# Designing a minibinder for a bacterial TrmH family RNA methyltransferase

Target sequence: MEIVVVLDQLRSMYNVGSFFRTCDGAGVRELILTGYTATPPRKEISKTALSAEEHVPWRHFETIVEAMHHLRAEGYLLVAVEKNDASMDLRTFLPTLTKESRVACIFGNEKEGVHAEALALADAVVHLPMLGHKDSLNVAVSGGAFLYALRLA

Starting binder: RSSLRRETLDLRVELPRGSVDVEYTVTALGLRAIAEIDDSVDPEEVVEVVAKDLRRYADERGFRRVRLRVAVLYRRDGRLLAAAVVSDVELR

All structures and outcomes here are computed rather than measured, so every verdict on binding is a prediction.

## Strands facing the target's helices

What does phenylalanine in place of Leu73 do? This leucine, on the binder's fourth strand, rests against the target's His69 and Leu121.

Prediction: The design ranks far lower, with no reliable placement on the target. A rigid ring may be too bulky between these helical residues. The starting design remains the incumbent, the best so far.

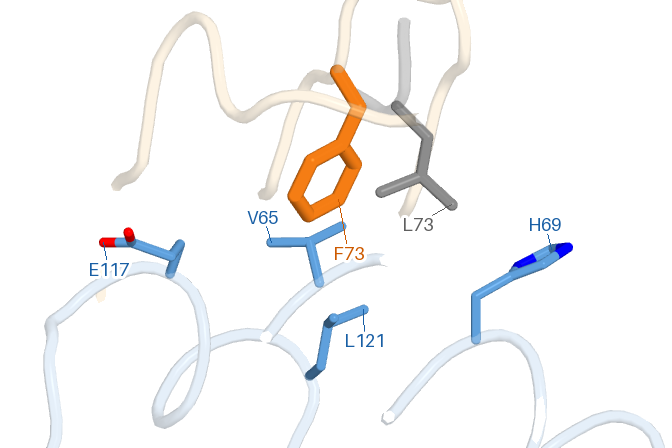
Phenylalanine (orange) in place of Leu73 (gray), with target residues Val65, His69, Glu117 and Leu121 (blue). Only one of the repeated predictions is pictured each time, with dashes for its possible hydrogen bonds; a bond that most other predictions lack is treated as absent in the text.

How does histidine in place of Leu80 fare? On the binder's fifth strand, Leu80 lies against target Val65, Glu66 and His69 and makes a backbone hydrogen bond with Thr63.

Prediction: The modelled interface deteriorates sharply, and no dependable pose emerges. A polar ring probably substitutes poorly for a hydrocarbon chain beside the target's valine.

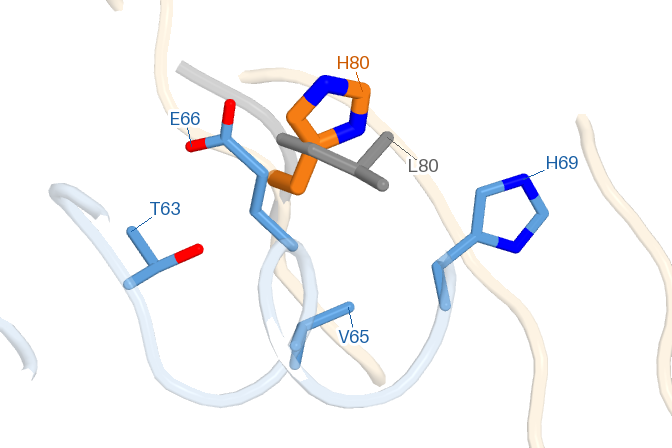
Histidine in place of Leu80, with target Thr63, Val65, Glu66 and His69.

And phenylalanine in place of Leu80, facing those same target residues?

Prediction: It ranks worse. The ring keeps leucine's partners, but binder Arg5 loses its hold on target Tyr76 and Asp123, while binder Arg6 pairs with Asp123. Since neither ring helps, shape may matter as well as polarity. Leu80 stays.

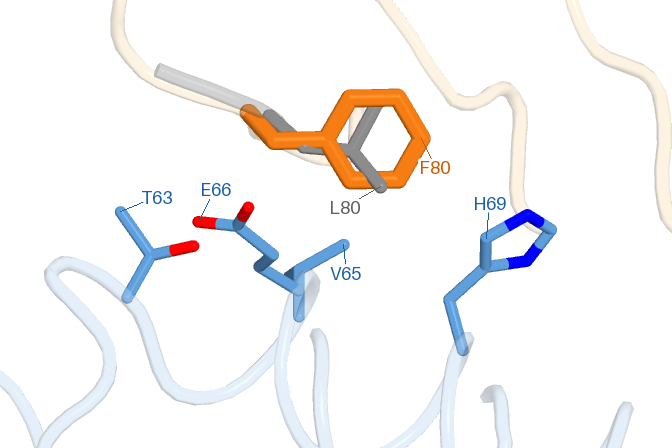
Phenylalanine in place of Leu80, with target Thr63, Val65, Glu66 and His69.

What about isoleucine in place of Leu4, methionine in place of Leu80 and tyrosine in place of Ala84? Leu4, in a binder loop, touches target Leu77, Phe93 and Thr96. Leu80 covers Val65, Glu66 and His69, and Ala84, on the same strand, meets Glu117.

Prediction: The modelled interaction gets stronger, and this design becomes the incumbent. Ile4 and Met80 keep their predecessors' contacts, while Tyr84 extends across target Ala116, Glu117 and Ala120. That wider coverage may help, but no mutation can be credited alone. Binder Arg5 again releases Tyr76 and Asp123, so that loss by itself is unlikely to explain the previous step.

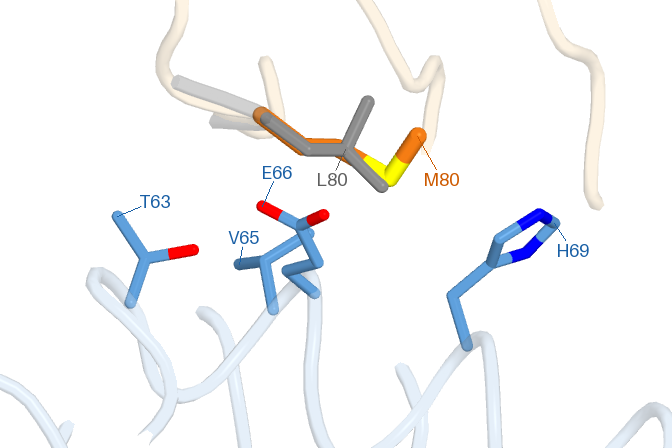
Methionine in place of Leu80, with target Thr63, Val65, Glu66 and His69.

## The edge of the fifth strand

What happens with arginine in place of Leu81, a binder residue that only grazes target Thr63 and Val65?

Prediction: The design ranks far worse than the incumbent. Arg81 just brushes Val65. Farther off, binder Leu29 leaves target Ala86, binder Arg32 stops resting on Leu121, and binder Arg6 gains a hydrogen bond to Tyr76. Perhaps the mutation disturbs how the binder sits.

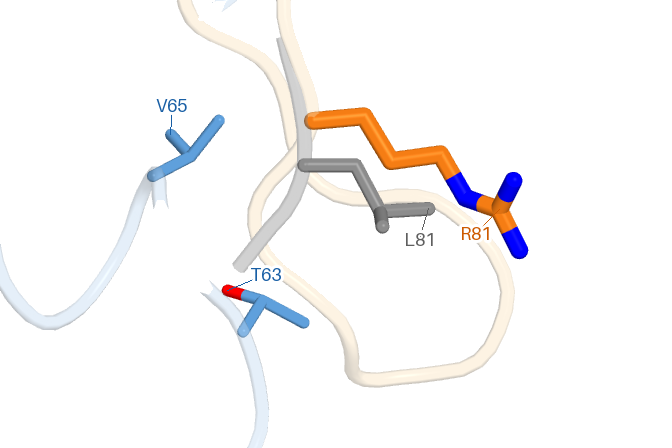
Arginine in place of Leu81, with target Thr63 and Val65.

How about histidine in place of Leu81, at that same light contact with target Thr63 and Val65?

Prediction: The modelled interaction gets weaker. His81 only skims Val65, and binder Leu29 and Arg32 lose the same packing as before. Leucine may support the binder's own structure, though the contacts cannot establish that. It stays.

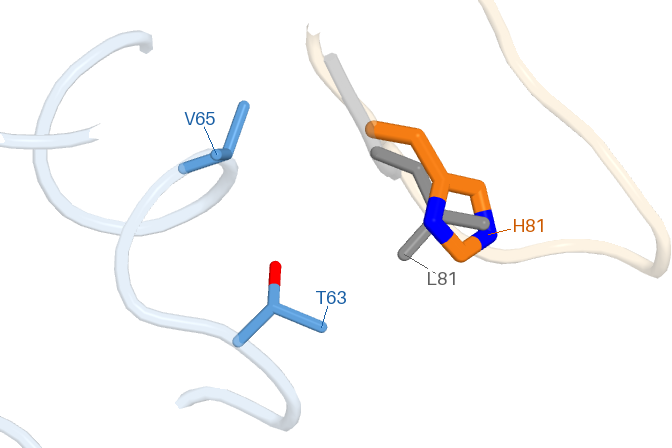
Histidine in place of Leu81, with target Thr63 and Val65.

## The loops and neighbouring strands

What follows from phenylalanine in place of Arg1, serine in place of Thr27 and isoleucine in place of Leu29? Binder Arg1 grazes target Pro95 and Thr96, and Thr27 rests on Asp123. Leu29, in a loop, covers target Ala86 and the stretch from Ala122 to Val125.

Prediction: The modelled interface deteriorates greatly. The binder shifts, Phe1 and Ser27 make no lasting contact, and Ile29 now meets target Leu77, Thr96, Asp123 and Ala124. Binder Ile4 leaves Phe93 and Thr96. The shift plausibly costs useful packing, but any of the mutations could cause it, and none is kept.

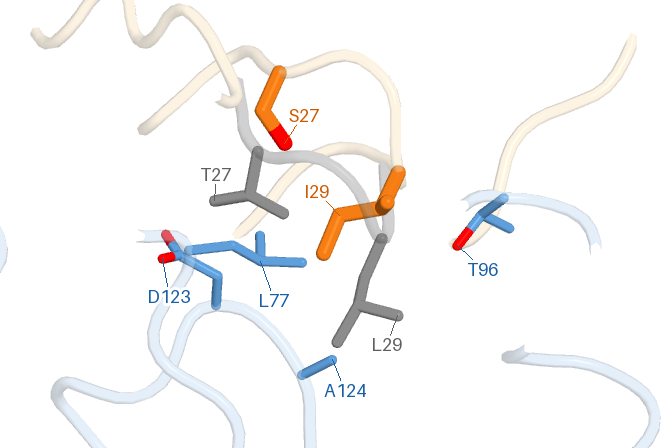
Isoleucine in place of Leu29 and serine in place of Thr27, with the old binder laid onto the new pose and target Leu77, Thr96, Asp123 and Ala124 shown.

Where do arginine in place of Ser3, glycine in place of Ala28 and leucine in place of Met80 lead? Binder Ser3 and Ala28 form backbone-to-backbone hydrogen bonds with target Thr96 and Asp123, respectively, and Ala28 touches Ala124. Met80 bonds to Thr63 and covers Val65, Glu66 and His69.

Prediction: This variant ranks much lower and is dropped. Those hydrogen bonds disappear: Arg3 merely brushes target Thr96 and Thr98, Gly28 has no stable partner, and Leu80 keeps only Val65 and His69. Leucine made the Thr63 bond in the starting design, so the loop mutations may contribute, perhaps through glycine's flexibility.

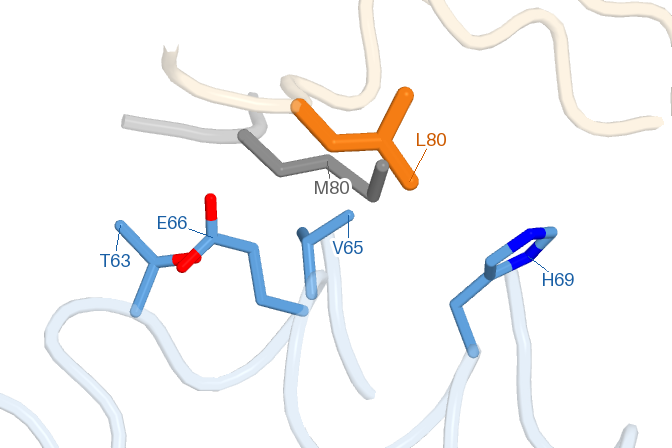
Leucine in place of Met80, with target Thr63, Val65, Glu66 and His69.

What of lysine in place of Leu29, tyrosine in place of Arg67 and tryptophan in place of Leu73? Leu29 covers the target around Ala124, and Leu73 meets His69 and Leu121. Arg67, on the binder's fourth strand, forms a salt bridge with target Asp85 and leans on Ala86.

Prediction: The design ranks far worse, without a trustworthy pose, and the incumbent stands. Charge on a largely nonpolar patch, a missing salt bridge and a bulky ring are all plausible causes that this step cannot separate.

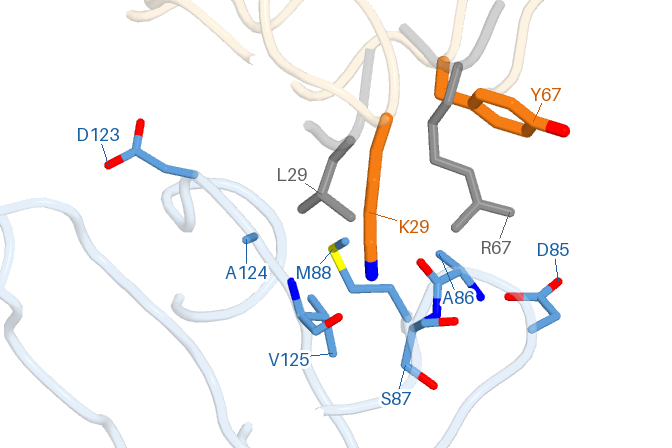
Lysine in place of Leu29 and tyrosine in place of Arg67, laid onto the earlier design's pose, with target Asp85, Ala86, Met88, Ala124 and Val125.

Does aspartate in place of Glu36 matter? This glutamate, on the binder's third strand, lightly touches target His69.

Prediction: The ranking is about level, so Glu36 stays. Asp36 touches His69 just as lightly, and binder Arg6 gains a hydrogen bond to the backbone of target Tyr76. Shortening a peripheral side chain while keeping its charge seems to matter little.

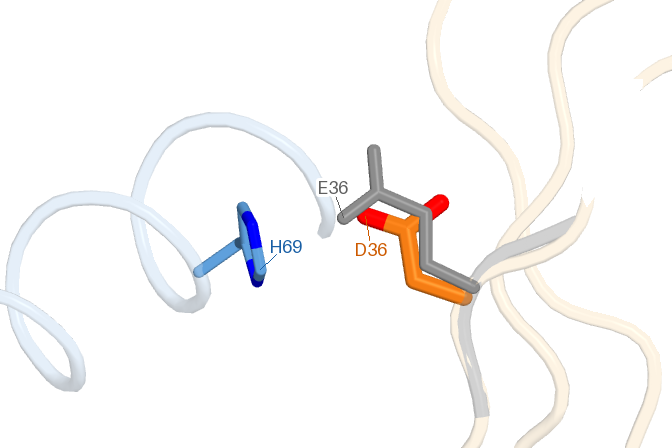
Aspartate in place of Glu36, with target His69.

What does methionine in place of Leu29 do by itself, where leucine covers target Ala86 and Ala122 through Val125?

Prediction: The modelled interface improves, giving a new incumbent. Met29 touches only Ala124 and Val125 on the target's strand. However, binder Ile4 now reaches Asp123, and binder Arg5 rests on Leu77 and regains its hydrogen bond to Tyr76's backbone. An unbranched, flexible, nonpolar chain may let the neighbouring loop settle, so a residue's own contacts need not tell the whole story.

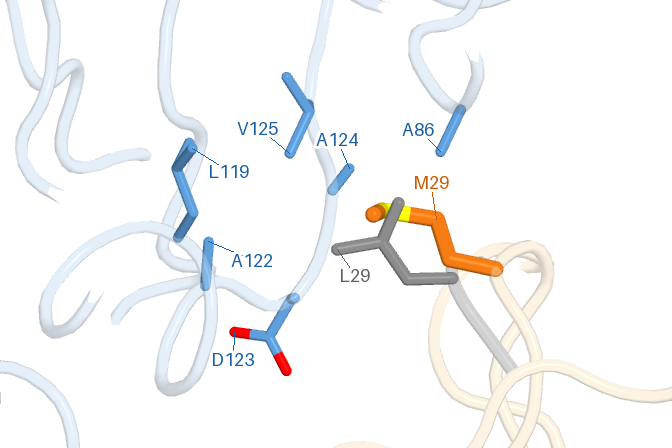
Methionine in place of Leu29, with target Ala86, Leu119 and Ala122 through Val125.

## The fourth strand and its surroundings

How do arginine in place of Ile4, asparagine in place of Arg67 and methionine in place of Arg69 fare together? Binder Ile4 sits among target Leu77, Phe93, Thr96, Asp123 and Ala124. Arg67 pairs with Asp85, and binder Arg69 hydrogen-bonds to the backbone of target Leu119, Ala120 and Ala122.

Prediction: The design ranks far lower, and its placement is unreliable. Arginine brings charge to a mostly hydrophobic patch, asparagine cannot form a salt bridge, and methionine's side chain cannot donate hydrogen bonds. Any of these might be responsible, and all are dropped.

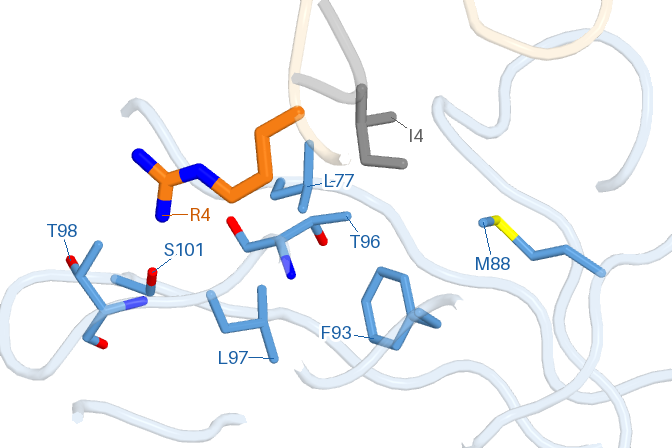
Arginine in place of Ile4, laid onto the earlier design's pose, with target Leu77, Met88, Phe93 and Thr96.

What about aspartate in place of Arg67 alone, at the binder's contact with target Asp85 and Ala86?

Prediction: The modelled interaction gets much weaker. The salt bridge is gone, Asp67 scarcely reaches Ala86, and binder Ile4 and Arg5 lose some contacts. The target's Asp85 likely favors a positive partner, consistent with the tyrosine and asparagine variants. Arg67 stays.

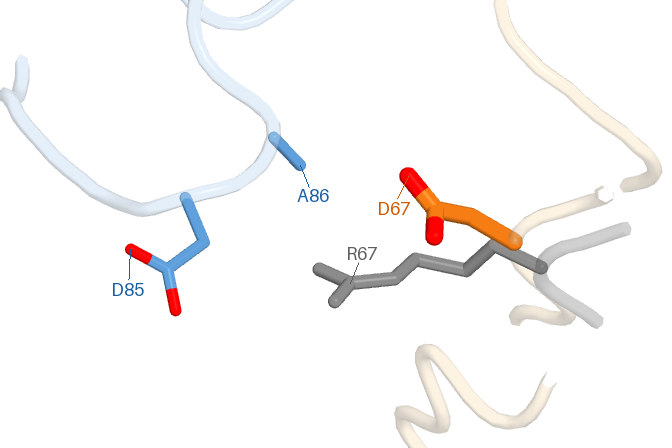
Aspartate in place of Arg67, with target Asp85 and Ala86.

What comes of alanine in place of Leu81, the binder residue skimming target Thr63 and Val65?

Prediction: It ranks worse and is not kept. Ala81 still grazes Val65, and the contacts offer little explanation. With small, polar and charged replacements all behind leucine, its hydrophobic bulk may serve the binder's fold.

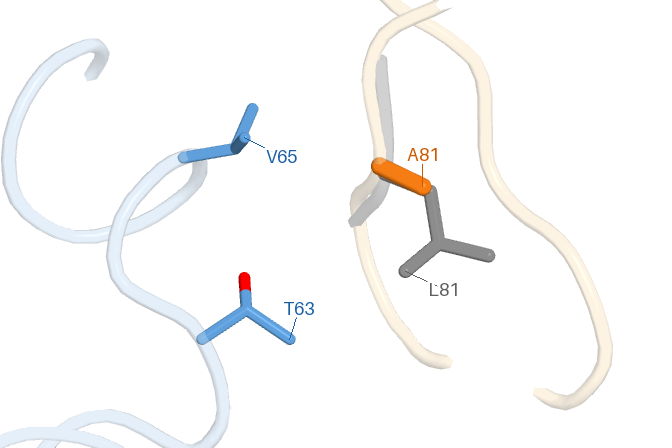
Alanine in place of Leu81, with target Thr63 and Val65.

And isoleucine in place of Leu73, against target His69 and Leu121?

Prediction: The modelled interface deteriorates. Ile73 keeps both partners and adds Val65, but binder Arg6 and Arg32 approach the like-charged target Arg72, and binder Arg5 loses Tyr76 and Leu77. Since an isomer and rings both fall short, the site probably prefers leucine's particular shape.

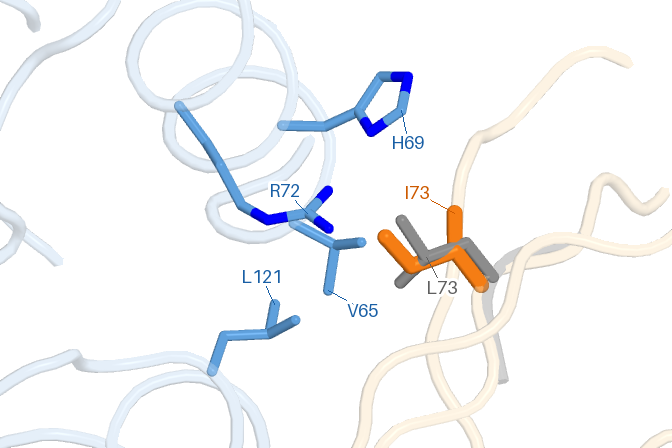
Isoleucine in place of Leu73, with target Val65, His69, Arg72 and Leu121.

## The whole interface

The best design carries Ile4, Met29, Met80 and Tyr84. It ranks higher than the start, and its interface is predicted with confidence.

Its sequence: RSSIRRETLDLRVELPRGSVDVEYTVTAMGLRAIAEIDDSVDPEEVVEVVAKDLRRYADERGFRRVRLRVAVLYRRDGRMLAAYVVSDVELR

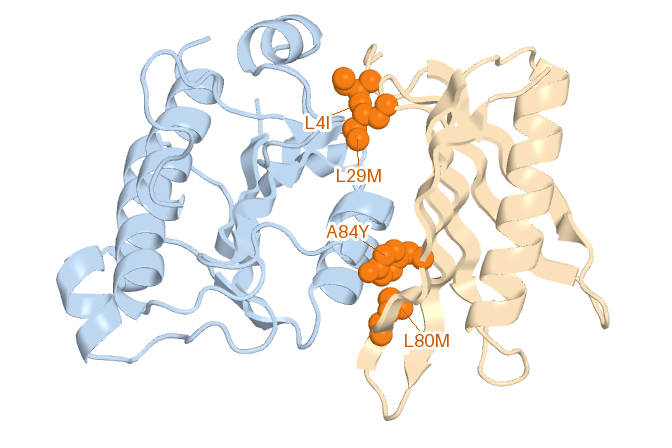
The final complex, target in pale blue and binder in pale orange, with side chains that differ from the start as orange spheres.

The predictions favor nonpolar, nonaromatic side chains at the binder's main packing sites: Ile4 against target Leu77 and Phe93, Met29 on Ala124 and Val125, Leu73 between His69 and Leu121, and Met80 over Val65. Binder Tyr84 covers target Ala116, Glu117 and Ala120, though its benefit, like those of Ile4 and Met80, was never isolated.

Around this packing, the favored design sets binder arginines against target acids: Arg67 with Asp85, Arg5 and Arg32 with Asp123, Arg75 with Glu66, and Arg79 with Glu62. Binder Glu23 pairs with target Arg72, and binder Arg69 bonds to the backbone near Ala120. Of these, only Arg67 was tested alone.

The predictions argue against rings at binder positions 73 and 80, isoleucine at 73, negative charge at 67, and replacing Leu81 despite its slight contact. More tentatively, they favor keeping charge away from positions 4 and 29 and preserving the backbone hydrogen bonds at 3, 28 and 80.